Target, the flagellar hook-basal body protein FliE of Photorhabdus laumondii subsp. laumondii: MSIQAIESVLQLMQAQALQAASIAKPLPLQSGFASQLMAAVGKINQTRLNATKRAQDFTLGVPGVELNDVMVEMQKSSIALQIGVQAKNKLTASYQEIMNMQV

Starting design, a 64-residue minibinder: MKELYKELLEETEEFIAEIKATMEDMRENMSEDSEGFIEIDRIMSALLNVLEKSEEDFKKLINQ

Co-folded model of the target and the binder:
Amino acid sequence: MSIQAIESVLQLMQAQALQAASIAKPLPLQSGFASQLMAAVGKINQTRLNATKRAQDFTLGVPGVELNDVMVEMQKSSIALQIGVQAKNKLTASYQEIMNMQV
Amino acid sequence: MKELYKELLEETEEFIAEIKATMEDMRENMSEDSEGFIEIDRIMSALLNVLEKSEEDFKKLINQ
């Protein structure tokens, strides 16, 4: 388990505790998974723009931009995608569980 | 460098397919008028938009 994964779980637990302290709102989706997914959307877009710019700068021969810089930005994009997939899975699984309980 | 872009493109396309399948499942199993569905649909649409832009960018970089 990576340090980033541990931090994400702790942030989720903190959001859940904060909602409980706010005296149980009637909405069942108070976990903060939606907030995590929105953050992942922003990260995916940011890393996409960064990776594209680095690749273009490298192709144009911009001084100070090396192949390793492009590869690092692409790796950041892959990590952002993986985090987004995990957040999406947690959000939909949590909601499906709540909907199944309403039977 | 193209190999890494191909990997990113594949991951992006897989995520797009997962989101579309999830949204279809949600429409089948949830009321479209519920606040939960409306909020999740907005978030998934925003994600899909960003992922489709990523798909375009990676394809262009592969095909230079």

The site on FliE is helical and largely hydrophobic, with polar residues such as R48, S78 and K88 set among the nonpolar ones. Binder helix 1 runs along the target from M71 to T92, while helix 2 covers the stretch from A34 to A55. Salt bridges join binder E18 to target K88 and binder D57 to target R48.

All structures and effects on binding described here are computed, not measured. Each mutant is built on the running best, initially the starting design, and compared with it.

## Mutant 1: A46H and V50H

In helix 2, binder A46 grazes target V41, and V50 rests against target V41, I44 and N45. Engineered into the running best, A46H and V50H are predicted to loosen binding greatly and are dropped. The complex cannot be modelled reliably. Bulky, polar imidazoles may fit poorly around target V41, though neither mutation can be blamed individually.

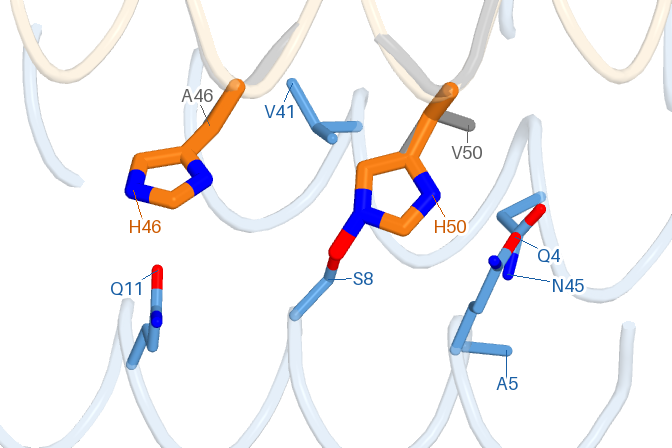
V50H and A46H, with the old binder overlaid on the new pose, old side chains in gray, new ones in orange and target residues, including V41 and N45, in blue. These views use one predicted model apiece and draw its polar contacts as dashes; only those that persist from model to model count as bonds in the text.

## Mutant 2: T12F

The change is T12F, at a helix 1 position that only brushes target L81. The predicted hold on the target is looser, and T12 stays. No dependable placement of the binder emerges, so a poor fit of the large ring is only a conjecture.

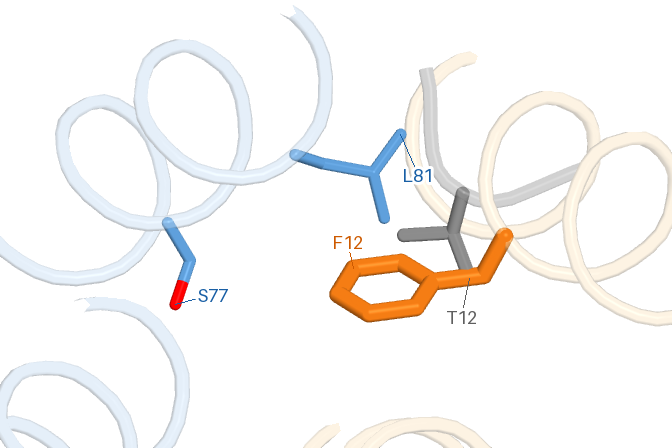
T12F beside target S77 and L81.

## Mutant 3: L4W

Binder L4, early in helix 1, lies against target M71 and M74. With L4W, the binder is expected to bind more avidly, and this mutant becomes the running best. W4 keeps both partners and reaches target L67, while binder I40 gains target L91. Broader hydrophobic coverage plausibly accounts for the gain.

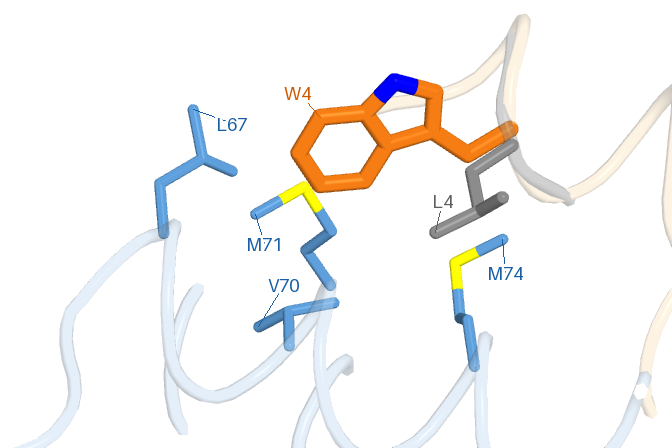
L4W among target L67, V70, M71 and M74, with the old binder overlaid on the new pose.

## Mutant 4: W4F, L8D and F15L

Along helix 1, W4 touches target L67, M71 and M74; L8 touches target M74, S77 and S78; and F15 touches target G84, V85 and K88. For the W4F/L8D/F15L variant, the modelled interface binds better, and all three mutations are carried forward.

F4 retains only target M74, and L15 keeps the partners of F15. D8 takes over a hydrogen bond to target S78 from binder E11, which now lies against target L81. Binder D25 gains a backbone hydrogen bond with target Y95. Smaller side chains may let the helix settle more favorably, but their contributions cannot be separated.

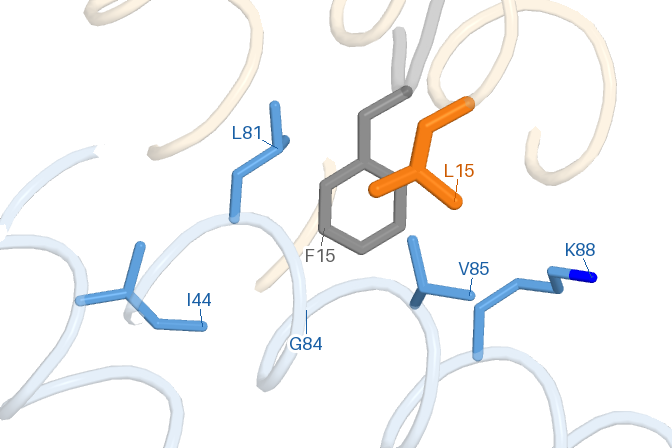
F15L with target I44, L81, G84, V85 and K88.

## Mutant 5: D8Q

Binder D8 hydrogen-bonds to target S78. For the D8Q variant, predicted binding deteriorates sharply, and the running best stands. Q8 only skims target M74 and S78, and the binder shifts, separating its Y5, E11 and L15 from target M74, L81 and G84, respectively. In this background, the longer amide apparently unsettles helix 1.

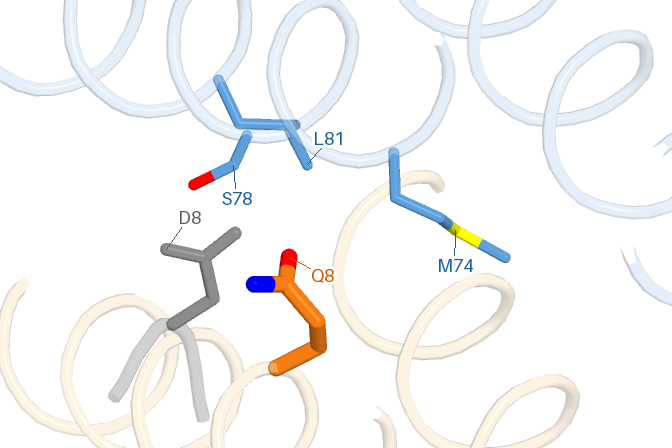
D8Q near target M74, S78 and L81.

## Mutant 6: D8R

D8R replaces the same partner of target S78 with a long, positive side chain. The mutation is computed to loosen binding greatly and is discarded. R8 scarcely reaches target Q75 and S78, and the binder again moves, its Y5 and E11 losing target M74 and L81. The cost probably reflects this displacement as well as the missing hydrogen bond.

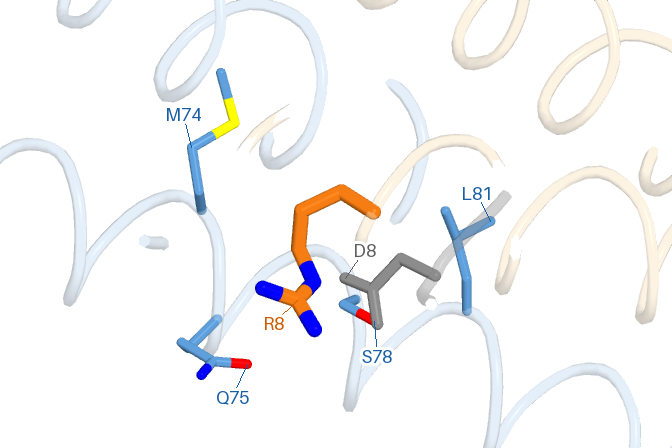
D8R near target M74, Q75, S78 and L81.

## Mutant 7: F4L, I40L and M44F

Binder F4 contacts target M74; in helix 2, I40 contacts target P28, L91, S94 and Y95, and M44 contacts target L91. After F4L, I40L and M44F, the predicted hold is neither tighter nor looser, and none is adopted. The new residues keep those partners, except that L40 loses target L91. Conserved hydrophobic character likely explains the tolerance.

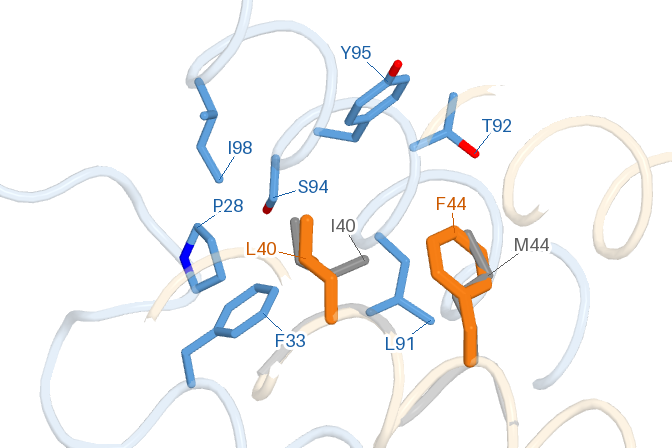
I40L and M44F with target residues including P28, L91, S94 and Y95.

## Mutant 8: I40L, V50I and Q64T

Binder I40 sits by target L91 and Y95, V50 covers target V41, I44 and N45, and the terminal Q64 hydrogen-bonds to target T59. With I40L, V50I and Q64T, the binder is expected to bind far less avidly, and the set is rejected.

L40 trades target P28 and L91 for L29 and I98, I50 keeps the valine's partners, and T64 touches target T59 without the hydrogen bond. Since mutant 7 tolerates I40L, suspicion falls on the other mutations or on the combination.

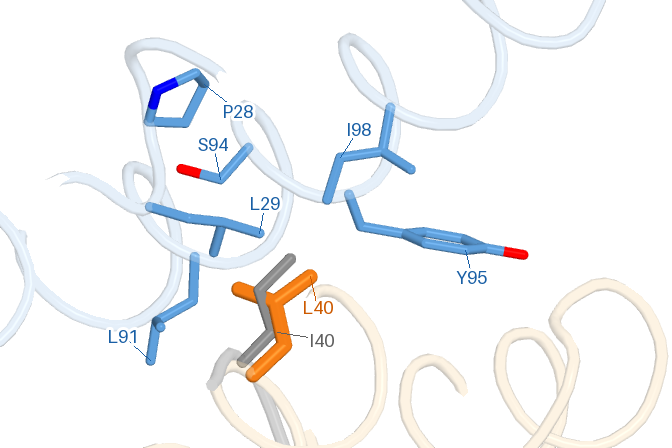
I40L amid target P28, L29, L91, S94, Y95 and I98.

## Mutant 9: L15S, K53Y and Q64L

Binder L15 rests on target G84, V85 and K88, K53 lies against the like-charged target R48, and Q64 bonds to target T59. For the L15S/K53Y/Q64L variant, the computed interface binds much worse, and nothing is kept. The binding geometry is uncertain. Serine may remove useful hydrophobic bulk from helix 1, although the other mutations could also contribute.

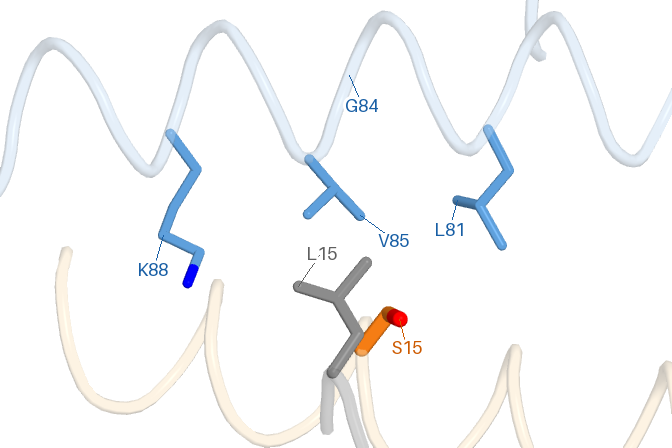
L15S opposite target L81, G84, V85 and K88.

## Mutant 10: E18Y, L51N and Q64H

Binder E18 forms a salt bridge with target K88, L51 lightly touches target L81, and Q64 bonds to target T59. For the E18Y/L51N/Q64H variant, predicted binding deteriorates severely, so the running best is unchanged. No trustworthy arrangement of the chains results. Loss of the charge pair and a polar asparagine near target L81 are both possible causes.

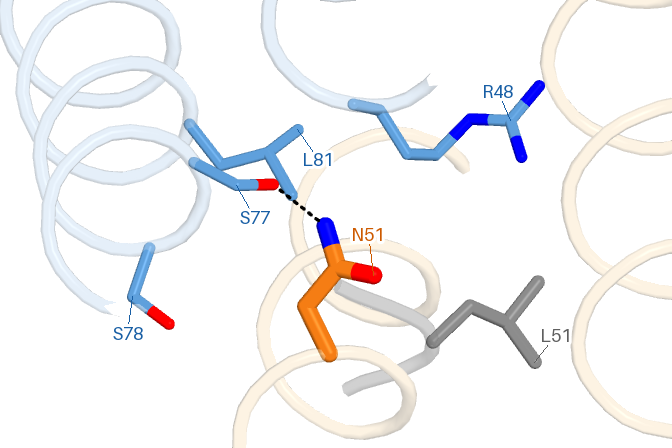
L51N with target R48, S77, S78 and L81, the old binder overlaid on the new pose.

## Mutant 11: T12W

Binder T12 makes marginal contact with target L81. Engineered into the running best, T12W loosens modelled binding and is set aside. W12 does settle against target A80 and L81, but binder F4 loses target M74, and binder E18 loses its packing against target K88. Together with T12F, this suggests that a large ring here disturbs more than it adds.

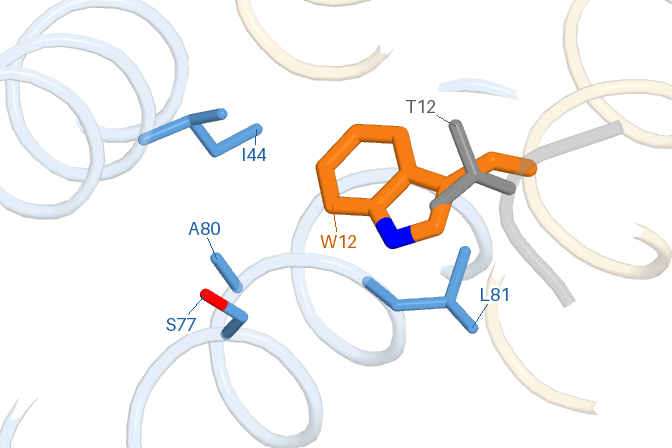
T12W with target I44, S77, A80 and L81.

## Mutant 12: N29Y

The change is N29Y, at the end of helix 1, where the asparagine lies against target M99. The predicted hold is much looser, and N29 remains. Y29 makes only glancing contact with target Y95, M99 and Q102, while binder E11 and I43 lose target L81 and F33. The ring seems unable to nest where the compact amide does.

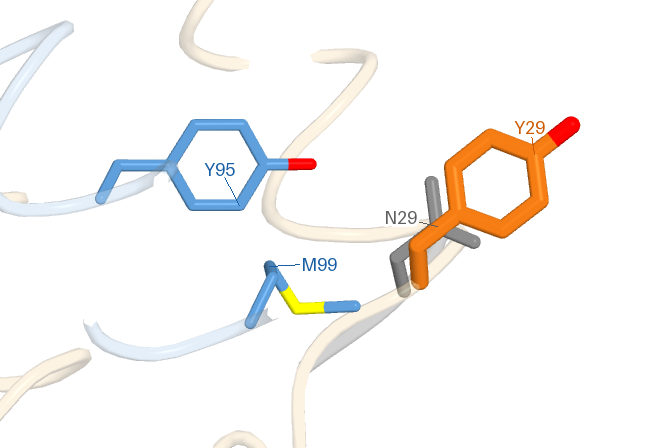
N29Y beside target Y95 and M99.

## Mutant 13: F4L, I43V and L51M

Binder F4 touches target M74, I43 nestles among target F33, A34, L37, M38 and L91, and L51 grazes target L81. With F4L, I43V and L51M, the binder is expected to bind much as before, and the running best is retained.

L4 keeps target M74, V43 loses only target F33, and M51 stays in light contact. These conservative exchanges apparently preserve enough packing. The hydrogen bond from binder Q64 to target T59 also disappears, suggesting that it is dispensable.

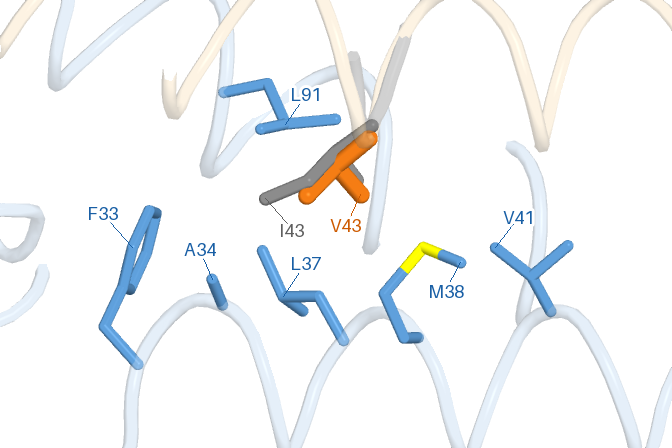
I43V among target F33, A34, L37, M38, V41 and L91.

## Mutant 14: T22Y, L47T and K53H

Binder T22 brushes target T92 and Y95, L47 spans target V41 and K88, and K53 adjoins target R48. For the T22Y/L47T/K53H variant, the interface is predicted to bind far worse, and the mutations are dropped. The new contacts cannot be assigned reliably. A short, polar threonine could leave a gap midway along helix 2, but its effect is not isolated.

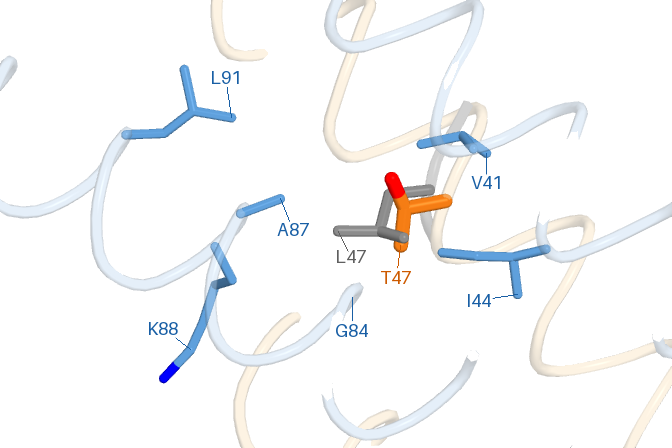
L47T with target residues including V41, I44, K88 and L91.

## Mutant 15: E35W and L61M

At opposite ends of helix 2, E35 touches target L29 and L61 touches target A55. For the E35W/L61M variant, computed binding persists essentially unchanged, and neither mutation is adopted. W35 spreads over target K25, P26, L29 and I98, and M61 over target T52, A55 and Q56. Losses elsewhere, including that of binder M30 against target I98, may offset the added packing.

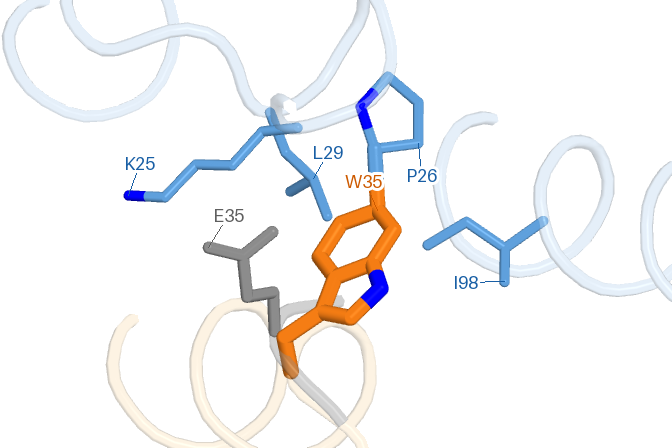
E35W with target K25, P26, L29 and I98.

## Mutant 16: M1W, N29F and R42K

Binder M1 lies on target F58, V70 and M74, N29 meets target M99, and R42 skims target A34 and M38. Introduced together, M1W, N29F and R42K are predicted to loosen binding greatly and are rejected.

W1 moves to target A55 and L67, F29 contacts target Y95 and M99, and K42 grazes target L27. Binder F4, D8 and E11 lose target M74, S78 and L81, suggesting that added bulk at one or both ends dislodges helix 1.

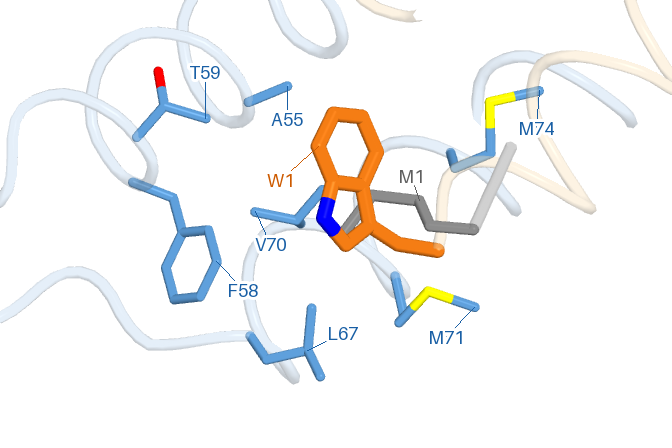
M1W with target residues including A55, F58, L67, V70 and M74.

## Mutant 17: N29F, V50S and D57E

Binder N29 touches target M99, V50 covers target V41, I44 and N45, and D57 makes a salt bridge to target R48 and a hydrogen bond to target T52. After N29F, V50S and D57E, the modelled hold is far looser, and none is kept. The binder finds no well-defined position. Serine offers less nonpolar surface, glutamate may overshoot its partners, and the ring may fit poorly; any could be responsible.

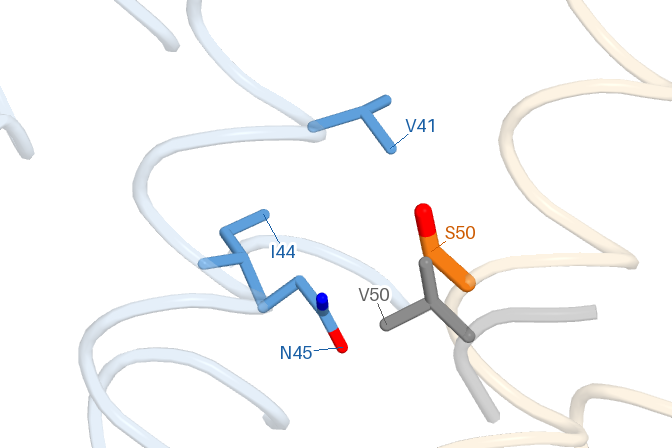
V50S facing target V41, I44 and N45.

## Mutant 18: D8Q and G36A

Binder D8 hydrogen-bonds to target S78, while G36, early in helix 2, hardly reaches target L29 and I98. With D8Q and G36A, the binder is expected to bind more avidly, and both enter the running best.

Q8 rests against target S78, A36 against target I98, and binder M1 gains target L67 and M71 while losing F58. Because D8Q alone is strongly unfavorable in the same background, the reversal is attributable to G36A. Its methyl group adds packing and may steady the helix enough to accommodate Q8. G36A without D8Q is untested.

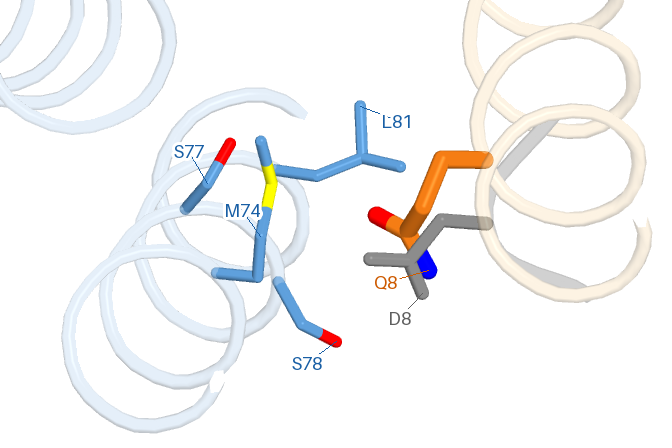
D8Q with target M74, S77, S78 and L81.

## Mutant 19: E11I

Binder E11 lies against target L81. For the E11I variant, predicted binding deteriorates slightly, and E11 stays. I11 keeps that contact, but binder E18 and S54 lose packing against target K88 and R48. The branched side chain gains no partner and may subtly alter how the helices sit.

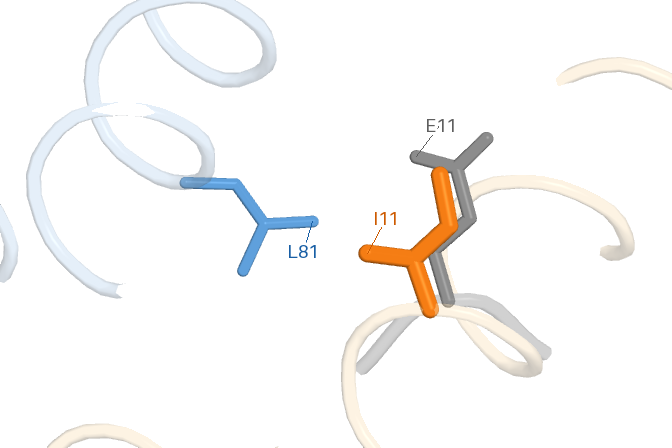
E11I beside target L81.

## The final design and the target's preferences

The overall best is mutant 18: MKEFYKEQLEETEELIAEIKATMEDMRENMSEDSEAFIEIDRIMSALLNVLEKSEEDFKKLINQ

It carries L4F, L8Q, F15L and G36A relative to the start. Its predicted binding is far better, and its interface is modelled with confidence.

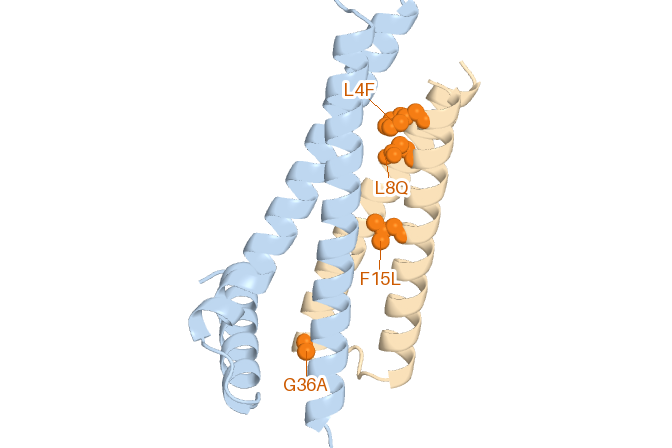
The final complex, with the target in pale blue, the binder in pale orange and side chains that differ from the start as orange spheres.

The predictions favor two helices with a hydrophobic face of mostly moderate-sized side chains. On helix 1, binder F4 and Y5 cover target M74, and L15 fits against target G84, V85 and K88. On helix 2, binder I40, I43, M44, L47 and V50 cover the surface around target L37, V41, L91 and Y95. Conservative hydrophobic exchanges at binder positions 4, 40, 43 and 44 can be tolerated. Alanine is preferred to glycine at position 36, facing target I98, at least alongside Q8.

Around this core, the favored designs keep acidic binder E18 and D57 opposite target K88 and R48. Binder position 8, facing target S78, accepts aspartate, or glutamine when paired with A36.

The predictions disfavor arginine at binder position 8 and aromatic rings at positions 12 and 29. Polar replacements of binder L15, L47 and V50 also appear best avoided, as does even V50I, although that evidence comes only from combined mutations.